# Mutating a nanobody against a DksA/TraR zinc finger protein

The surface this nanobody covers is part helix and part loop, with charged side chains scattered among nonpolar ones. It belongs to a zinc finger DksA/TraR C4-type domain-containing protein from Nocardioides.

The target sequence: MRVSHQLDQQSPDHSTDHFADLLAEAEQTRRNQLAGLPPDTSLVSAAHRASVTRILNSILAAQARLNAGTYGLCDDCKHEIDNRSLRARPWTTLCDPCIRR

The starting nanobody: QVQLQESGGGLVQAGGSLRLSCAASGTTFRIDEMGWYRQAPGKEREFVATIDVGRNANYADSVKGRFTISRDNAKNTVYLQMNSLKPEDTAVYYCAVVLDFSAFDISESPYWGQGTQVTVSS

A model of the two together, with the target as the first chain:
């Protein structure tokens, strides 16, 4: 239902609220995942927890960029990241061309 | 299913160098994070290095300045250049990769290689 009350939101090029919602959902998903991971210290479990934590930290950094007004710019080339990439991975800091370099 | 092929391990004298490689295949997803972990006999596993898709690297303090992680995204291959090797670096080194899923996917556990032995003699 969150999406329905936001159908009056501006286009994807001006969709700060849309990306804030995606990032909040992604944050909650990762926090829930961390809370449910087993506490054991096996190689697999520790690496899995570290991977989820890294993604969560990327999400939090993206929320900070939204609040600072710098969201959606590629860290390497400083051009805008395409909206399709941002919708798929709203915490991304690189555009497709710079990832492939 | 993701397949990881490690290579480059072996026996080397202290002060020497080795270069580990790990090639990932068998997936249509991009590889998000690639990394190396190690386990010495009788010790807990420890993190060595990771590198993300944008080539931002992180290192364990014990290897900073001696080891360099790099990746070739066209080959889905991660490398670990190990210089100035010490007997304390003796361990089985494991490659790990994380697939690049969308925001709507729950993150999966990393995929692991079978490990390659590195032995540094005095």
């Amino acid at each position: 239902m969150r999406v329905s009350h936001q159908l009056d939101q501006q286009s994807p090029d001006h969709s700060t609220d849309h990306f804030a919602d995606l990032l909040a959902e992604a944050e909650q998903t990762r926090r829930n995942q961390l809370a449910g991971l087993p506490p054991d210290t096996s190689l697999v479990s520790a690496a899995h927890r570290a991977s989820v934590t890294r993604i969560l930290n990327s999400i939090l950094a993206a929320q900070a960029r939204l609040n600072a007004g710098t969201y959606g710019l590629c860290d390497d080339c400083k051009h805008e990241i395409d909206n399709r990439s941002l919708r798929a991975r709203p915490w991304t800091t690189l555009c497709d061309p710079c990832i492939r370099r | 299913q993701v397949q990881l092929q490690e290579s480059g391990g072996g026996l080397v004298q202290a002060g020497g160098s080795l270069r580990l490689s790990c090639a990932a295949s068998g997936t249509t997803f991009r590889i998000d994070e690639m990394g190396w972990y190690r386990q010495a006999p009788g010790k807990e596993r420890e993190f060595v290095a990771t590198i993300d898709v944008g080539r931002n690297a992180n290192y364990a303090d014990s290897v900073k300045g001696r080891f360099t992680i790099s990746r070739d995204n066209a080959k889905n291959t991660v490398y670990l250049q190990m210089n100035s090797l010490k007997p304390e670096d003796t361990a089985v080194y494991y490659c790990a990769v994380v697939l690049d899923f969308s925001a709507f996917d729950i993150s999966e556990s990393p995929y692991w290689g079978q490990g390659t032995q590195v032995t540094v003699s005095s």

All structures here are models, so every effect on binding is a prediction, not a measurement. Residues are numbered sequentially along each chain, without an antibody scheme. Mutations are always in the binder, mostly in its three binding loops, CDR1 to CDR3. Each step is compared with the template, the best design so far.

## Arg30Lys and Asp32Asn

What do Arg30Lys and Asp32Asn do to predicted affinity? They leave it about unchanged, and the template stays.

In CDR1, Arg30 forms a salt bridge with target Asp96 and rests against target Ile99; lysine does neither. Asn32 trades a salt bridge with target Arg89 for contact with target Ile55. Either these bridges contribute little here, or the changes offset each other.

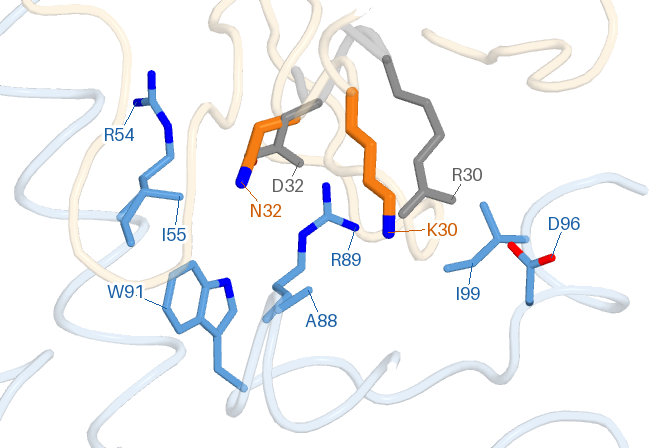
Arg30Lys and Asp32Asn near target Ile55, Arg89 and Asp96, with old side chains gray, new ones orange and target residues blue. Throughout, dashed lines are the polar contacts of just the one model drawn; some don't hold up in repeat predictions, and the text doesn't count them.

## Val98Phe and Asp100Met

Are Val98Phe and Asp100Met a gain or a loss for binding? The prediction is a large gain, and both enter the template.

In CDR3, Val98 only grazes target Ser51, whereas phenylalanine lies against target Ala47, His48 and Ser51. Met100 gives up aspartate's salt bridge but stays against target Arg89 and reaches Trp91. The binder shifts, and its Asp52 now pairs with that arginine. Burying more nonpolar surface probably helps, though the credit cannot be divided.

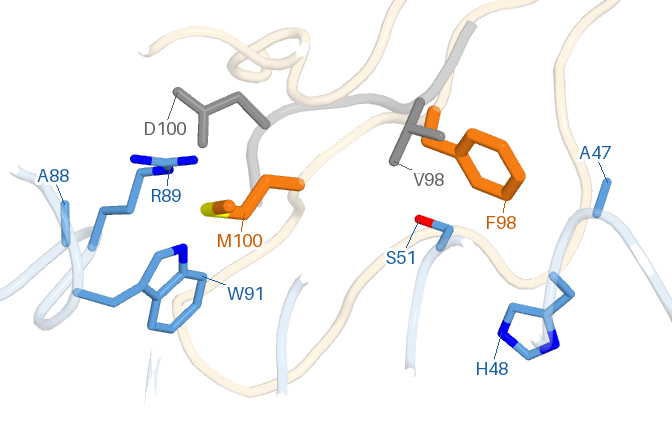
Val98Phe and Asp100Met with target Ala47, His48, Ser51, Arg89 and Trp91.

## Arg55Tyr and Ser109Tyr

How do Arg55Tyr and Ser109Tyr affect the favourability of binding? In the model it falls sharply, so neither is kept.

Arg55, in CDR2, hydrogen-bonds to the backbone of target Cys98, Ile99 and Arg101. Tyrosine retains the last two partners, but lacks arginine's charge and multiple donors. At CDR3 position 109, both serine and tyrosine merely brush the target, so the added bulk seems to buy little.

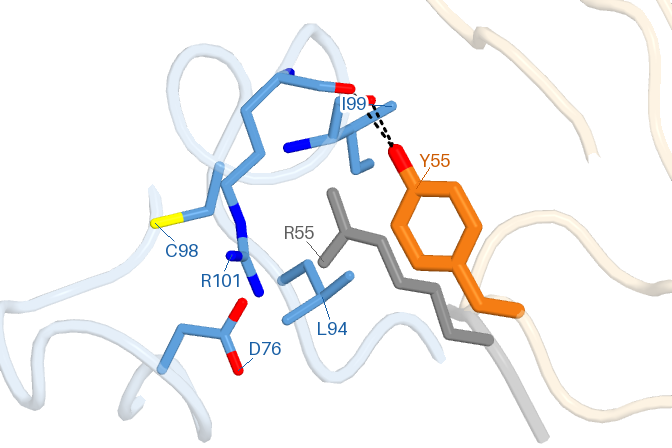
Arg55Tyr beside target Cys98, Ile99 and Arg101.

## Ala103Gly and Pro110Ser

After Ala103Gly and Pro110Ser, does predicted binding go down? Yes, a long way, and we keep the template.

Ala103 touches target Pro90, and its backbone bonds to target Arg30; Pro110 skims target Val44. Neither replacement holds a steady contact, and the binder moves. Both mutations add flexibility, which may make CDR3 costlier to hold in shape.

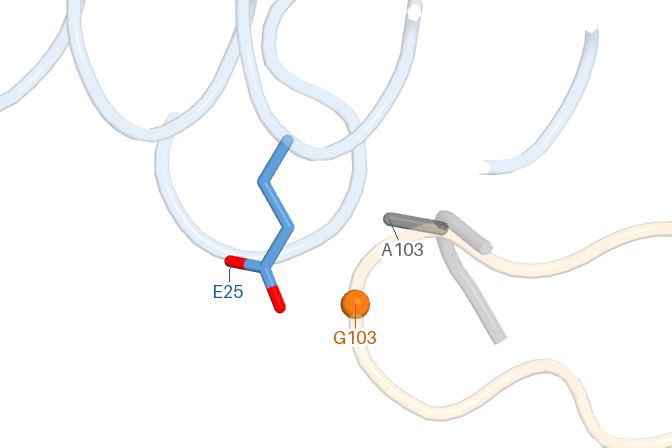
Ala103Gly near target Glu25, with the old binder superimposed on the new pose.

## Arg55Glu and Ala103Gln

What happens to affinity with Arg55Glu and Ala103Gln? It is predicted to drop steeply, and both are discarded.

The model cannot place this binder reliably, so its contacts are unknown. Chemistry suggests that glutamate cannot replace arginine as a donor to backbone carbonyls, and that glutamine may crowd alanine's place by target Pro90.

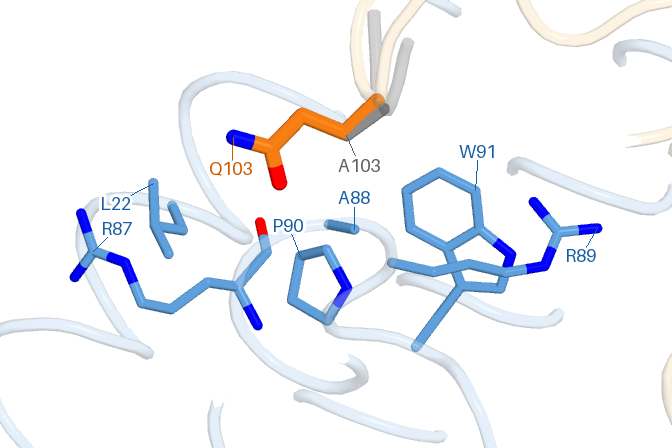
Ala103Gln with target Arg89, Pro90 and Trp91.

## Met100Tyr and Phe104Gln

Would you call Met100Tyr with Phe104Gln a gain or a loss? A heavy predicted loss; the template stands.

Tyr100 gains a hydrogen bond to the backbone of target Ala88 but loses methionine's contact with target Trp91. Gln104 keeps the backbone bond to target Arg30, yet leaves target Glu25 and Ala26, which the phenyl ring covers. One new polar bond apparently cannot repay the lost nonpolar contact.

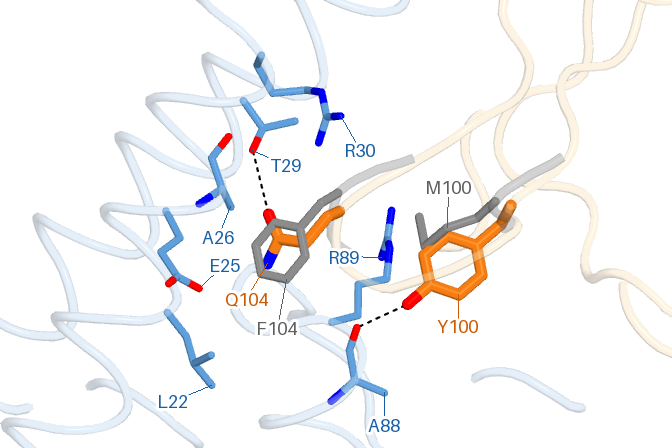
Met100Tyr and Phe104Gln with target Glu25, Ala26, Arg30, Ala88 and Arg89.

## Thr50Tyr and Glu108Leu

How does binding respond to Thr50Tyr and Glu108Leu? Its computed favourability plunges, and neither is carried forward.

In CDR2, Tyr50 leans on target Arg54, which threonine scarcely reaches. In CDR3, Glu108 lies against target His48 and bonds to it through the backbone; leucine sits against target Gln33 instead. That polar neighbourhood may suit leucine poorly, though tyrosine could share the blame.

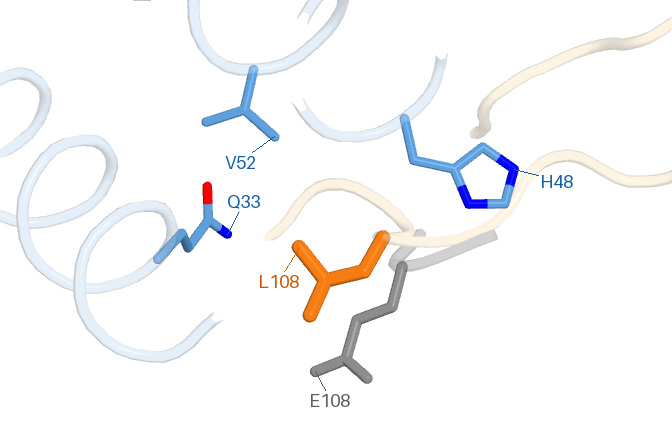
Glu108Leu with target Gln33, His48 and Val52.

## Asp32Gly and Pro110Leu

Does binding weaken after Asp32Gly and Pro110Leu? Yes, greatly in the prediction, so the template is unchanged.

Gly32 loses the salt bridge to target Arg89, as does binder Asp52, while Leu110 touches target Val44 as lightly as proline does. Since Asn32 earlier gives up the same bridge without net cost, looser loops or the shifted pose may matter here.

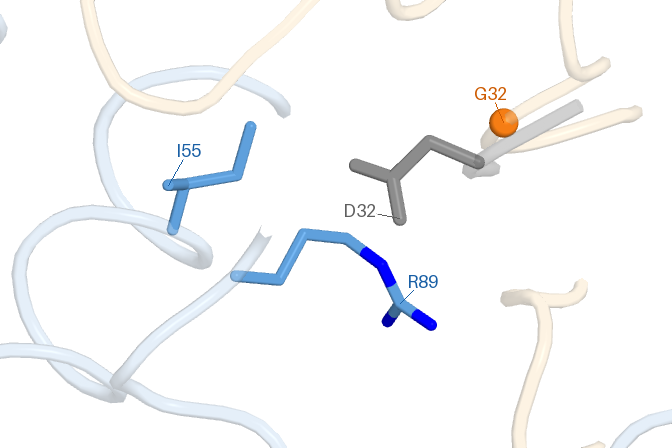
Asp32Gly beside target Ile55 and Arg89.

## Phe104Ser and Ser107Gly

What do Phe104Ser and Ser107Gly do to affinity? They lower it in the model, and both are set aside.

Ser104 makes only glancing contact with the target helix that phenylalanine covers at Glu25 and Ala26. Gly107 gains a backbone bond to target His48, which serine hardly meets, but this apparently does not replace the ring.

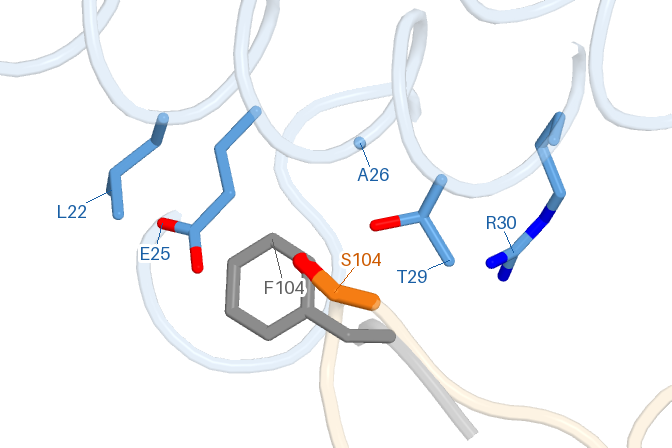
Phe104Ser with target Glu25, Ala26, Thr29 and Arg30.

## Gly54Ser and Arg55Gly

Is the Gly54Ser and Arg55Gly variant a gain or a loss? Seemingly a large loss in predicted binding, so we retain the template.

No trustworthy placement emerges. Gly54 has only faint contact with target Arg89 and Leu94, while Arg55 grips the backbone of the target's tail. Removing that side chain is the likelier cause, though the mutations are not separated.

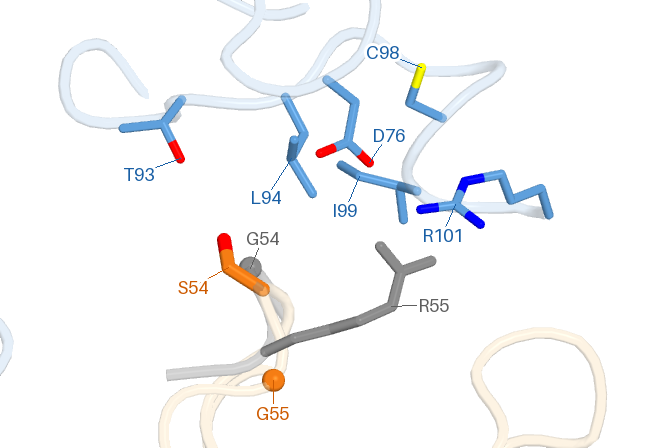
Gly54Ser and Arg55Gly with target Leu94, Cys98, Ile99 and Arg101.

## Gly54Asn and Ile106Leu

How is favourability affected by Gly54Asn and Ile106Leu? It is predicted to rise, and both join the template.

Where glycine offers almost nothing, Asn54 nestles against target Thr92, Thr93 and Leu94, hydrogen-bonding to both threonines and to target Arg89. A compact amide, both donor and acceptor, suits this loop. Leu106 touches target Ile55 just as isoleucine does, so asparagine is the more plausible contributor.

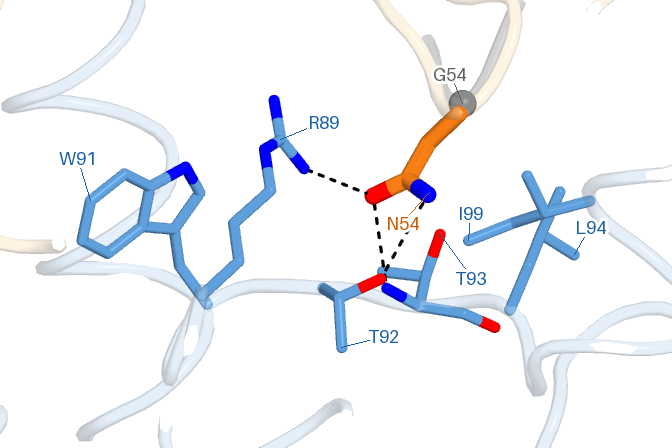
Gly54Asn with target Arg89, Thr92, Thr93 and Leu94.

## Val53Gln and Ala103Phe

With Val53Gln and Ala103Phe, is binding going down? Yes, steeply by prediction, and neither is adopted.

In CDR2, Gln53 keeps valine's contact with target Arg89 and adds a hydrogen bond. Phe103 leaves alanine's place at target Pro90 for Glu25, while binder Phe104 now meets target Pro90 and Trp91. The extra bulk may disturb CDR3, but the contacts do not clearly explain so large a loss.

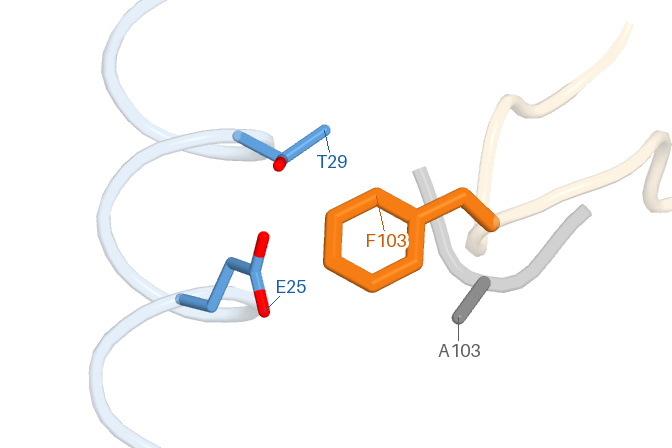
Ala103Phe near target Glu25 and Thr29, with the old binder superimposed on the new pose.

## Ser107Asp and Pro110Tyr

What becomes of affinity with Ser107Asp and Pro110Tyr? The model raises it, and this becomes the template.

Asp107 trades serine's slight touch on target His48 for no lasting contact. Tyr110 settles against target Ala47 and His48, covering helix surface that proline, serine and leucine do not, which may explain the gain. Elsewhere, binder Arg30 regains target Asp96 and Ile99, although binder Asp52 and Asn54 lose their bonds to target Arg89.

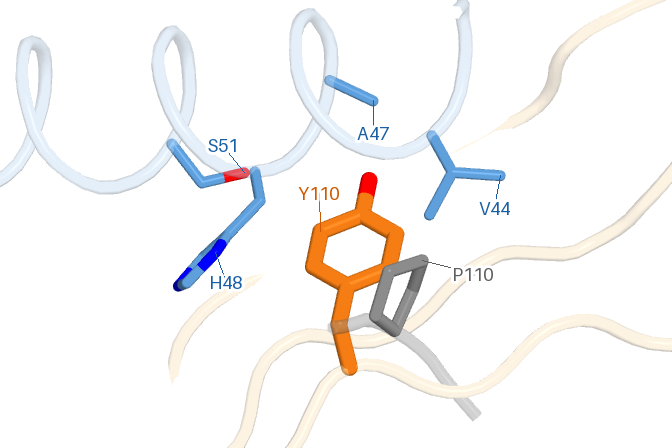
Pro110Tyr with target Val44, Ala47, His48 and Ser51.

## Arg30Gln and Asn58Leu

Do Arg30Gln and Asn58Leu amount to a gain or a loss? A large computed loss, and both are dropped.

Gln30 loses the salt bridge to target Asp96 and the contact with Ile99. In CDR2, Leu58 sits closer against target Arg54 than asparagine does, to no evident benefit. Positive charge at 30 may matter, although lysine's earlier tolerance without the bridge leaves this uncertain.

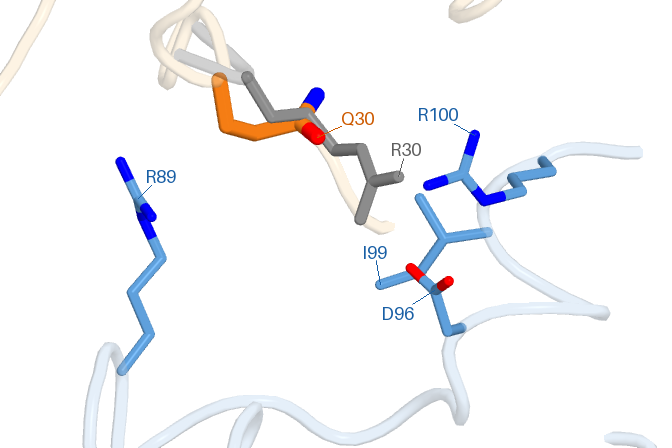
Arg30Gln with target Arg89, Asp96, Ile99 and Arg100.

## Glu33Ser and Glu108Asn

How do Glu33Ser and Glu108Asn change the favourability of binding? The prediction sends it far down; the template holds.

Glu33, in CDR1, pairs with target Arg54 and hydrogen-bonds to target Ser51. Glu108 now pairs with target Arg30 and bonds to target Gln33 and His48. The shorter, neutral replacements hardly reach these partners, suggesting that length and charge matter at one or both positions.

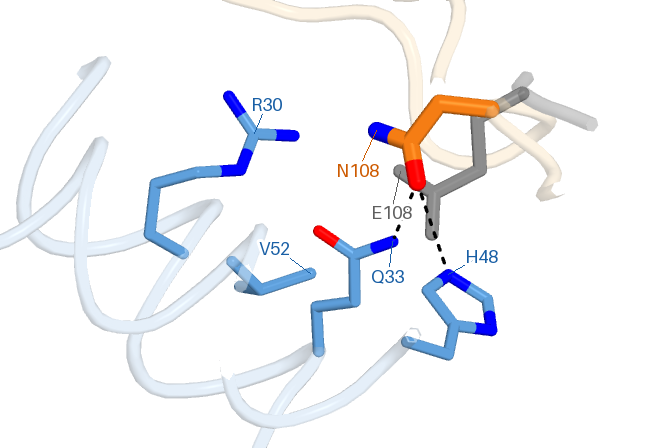
Glu108Asn with target Arg30, Gln33 and His48.

## Asn54Arg and Leu106Tyr

Does predicted binding fall after Asn54Arg and Leu106Tyr? Yes, substantially, so neither stays.

Arg54 reaches target Asp75 for a salt bridge but gives up asparagine's hold on target Thr92 and the Thr93 backbone. Tyr106 leaves leucine's current partner, target Gln33, for target Thr29 and Asn32. The larger side chains find new partners, perhaps at the expense of a snug fit.

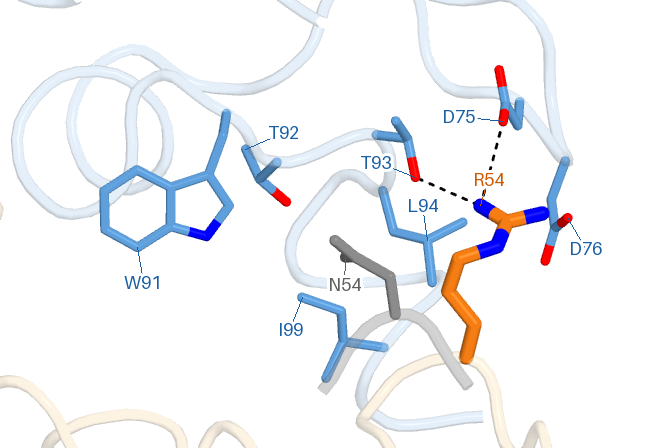
Asn54Arg with target Asp75, Thr92, Thr93 and Leu94.

## Ser102Ala and Phe104Leu

What do Ser102Ala and Phe104Leu do to affinity? They cut it sharply in the model, and the template remains.

Ala102 touches target Pro90 and bonds backbone to backbone with target Ala88, where serine has only faint contacts. But Leu104 loses the ring's hold on target Leu22, Glu25, Ala26 and Pro90, and the binder shifts. Being nonpolar is apparently not enough at 104.

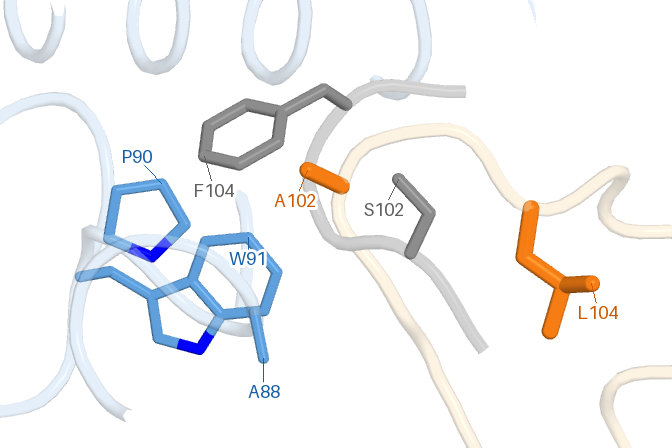
Ser102Ala and Phe104Leu near target Ala88, Pro90 and Trp91, with the old binder superimposed on the new pose.

## What this target wants

The best design carries Gly54Asn, Val98Phe, Asp100Met, Ile106Leu, Ser107Asp and Pro110Tyr. It is predicted to bind far better than the start, with a confidently modelled interface.

Its sequence: QVQLQESGGGLVQAGGSLRLSCAASGTTFRIDEMGWYRQAPGKEREFVATIDVNRNANYADSVKGRFTISRDNAKNTVYLQMNSLKPEDTAVYYCAVFLMFSAFDLDESYYWGQGTQVTVSS

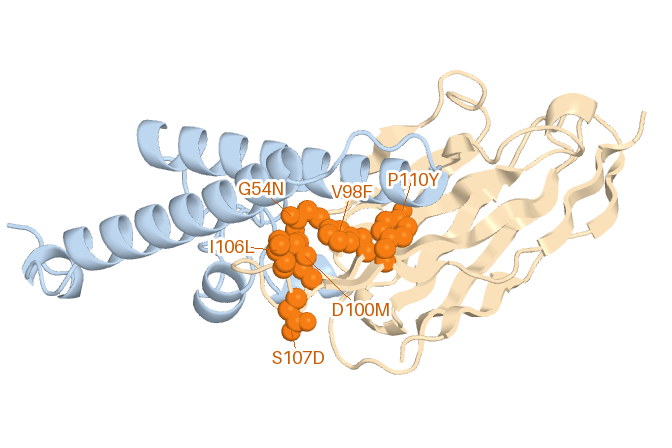
The whole final complex, target pale blue and binder pale orange, with side chains changed from the start as orange spheres.

Because the mutations come in pairs, each single preference is an inference. The predictions favor aromatic rings at binder 98 and 110, against the target helix around His48, and at 104, across target Leu22, Ala26 and Pro90. They favor methionine at 100 and a small alanine at 103, both beside target Trp91.

Among polar positions, they favor asparagine at 54 for the target's Thr92 to Leu94 loop and arginine at 55 for the backbone of its tail. Glutamates at 33 and 108 suit target Arg54 and Arg30, and a positive residue at 30 is tentatively preferred.

They argue against replacing binder Arg55 or Phe104, enlarging or removing the side chain at 103, and giving up a close fit for one new hydrogen bond or salt bridge.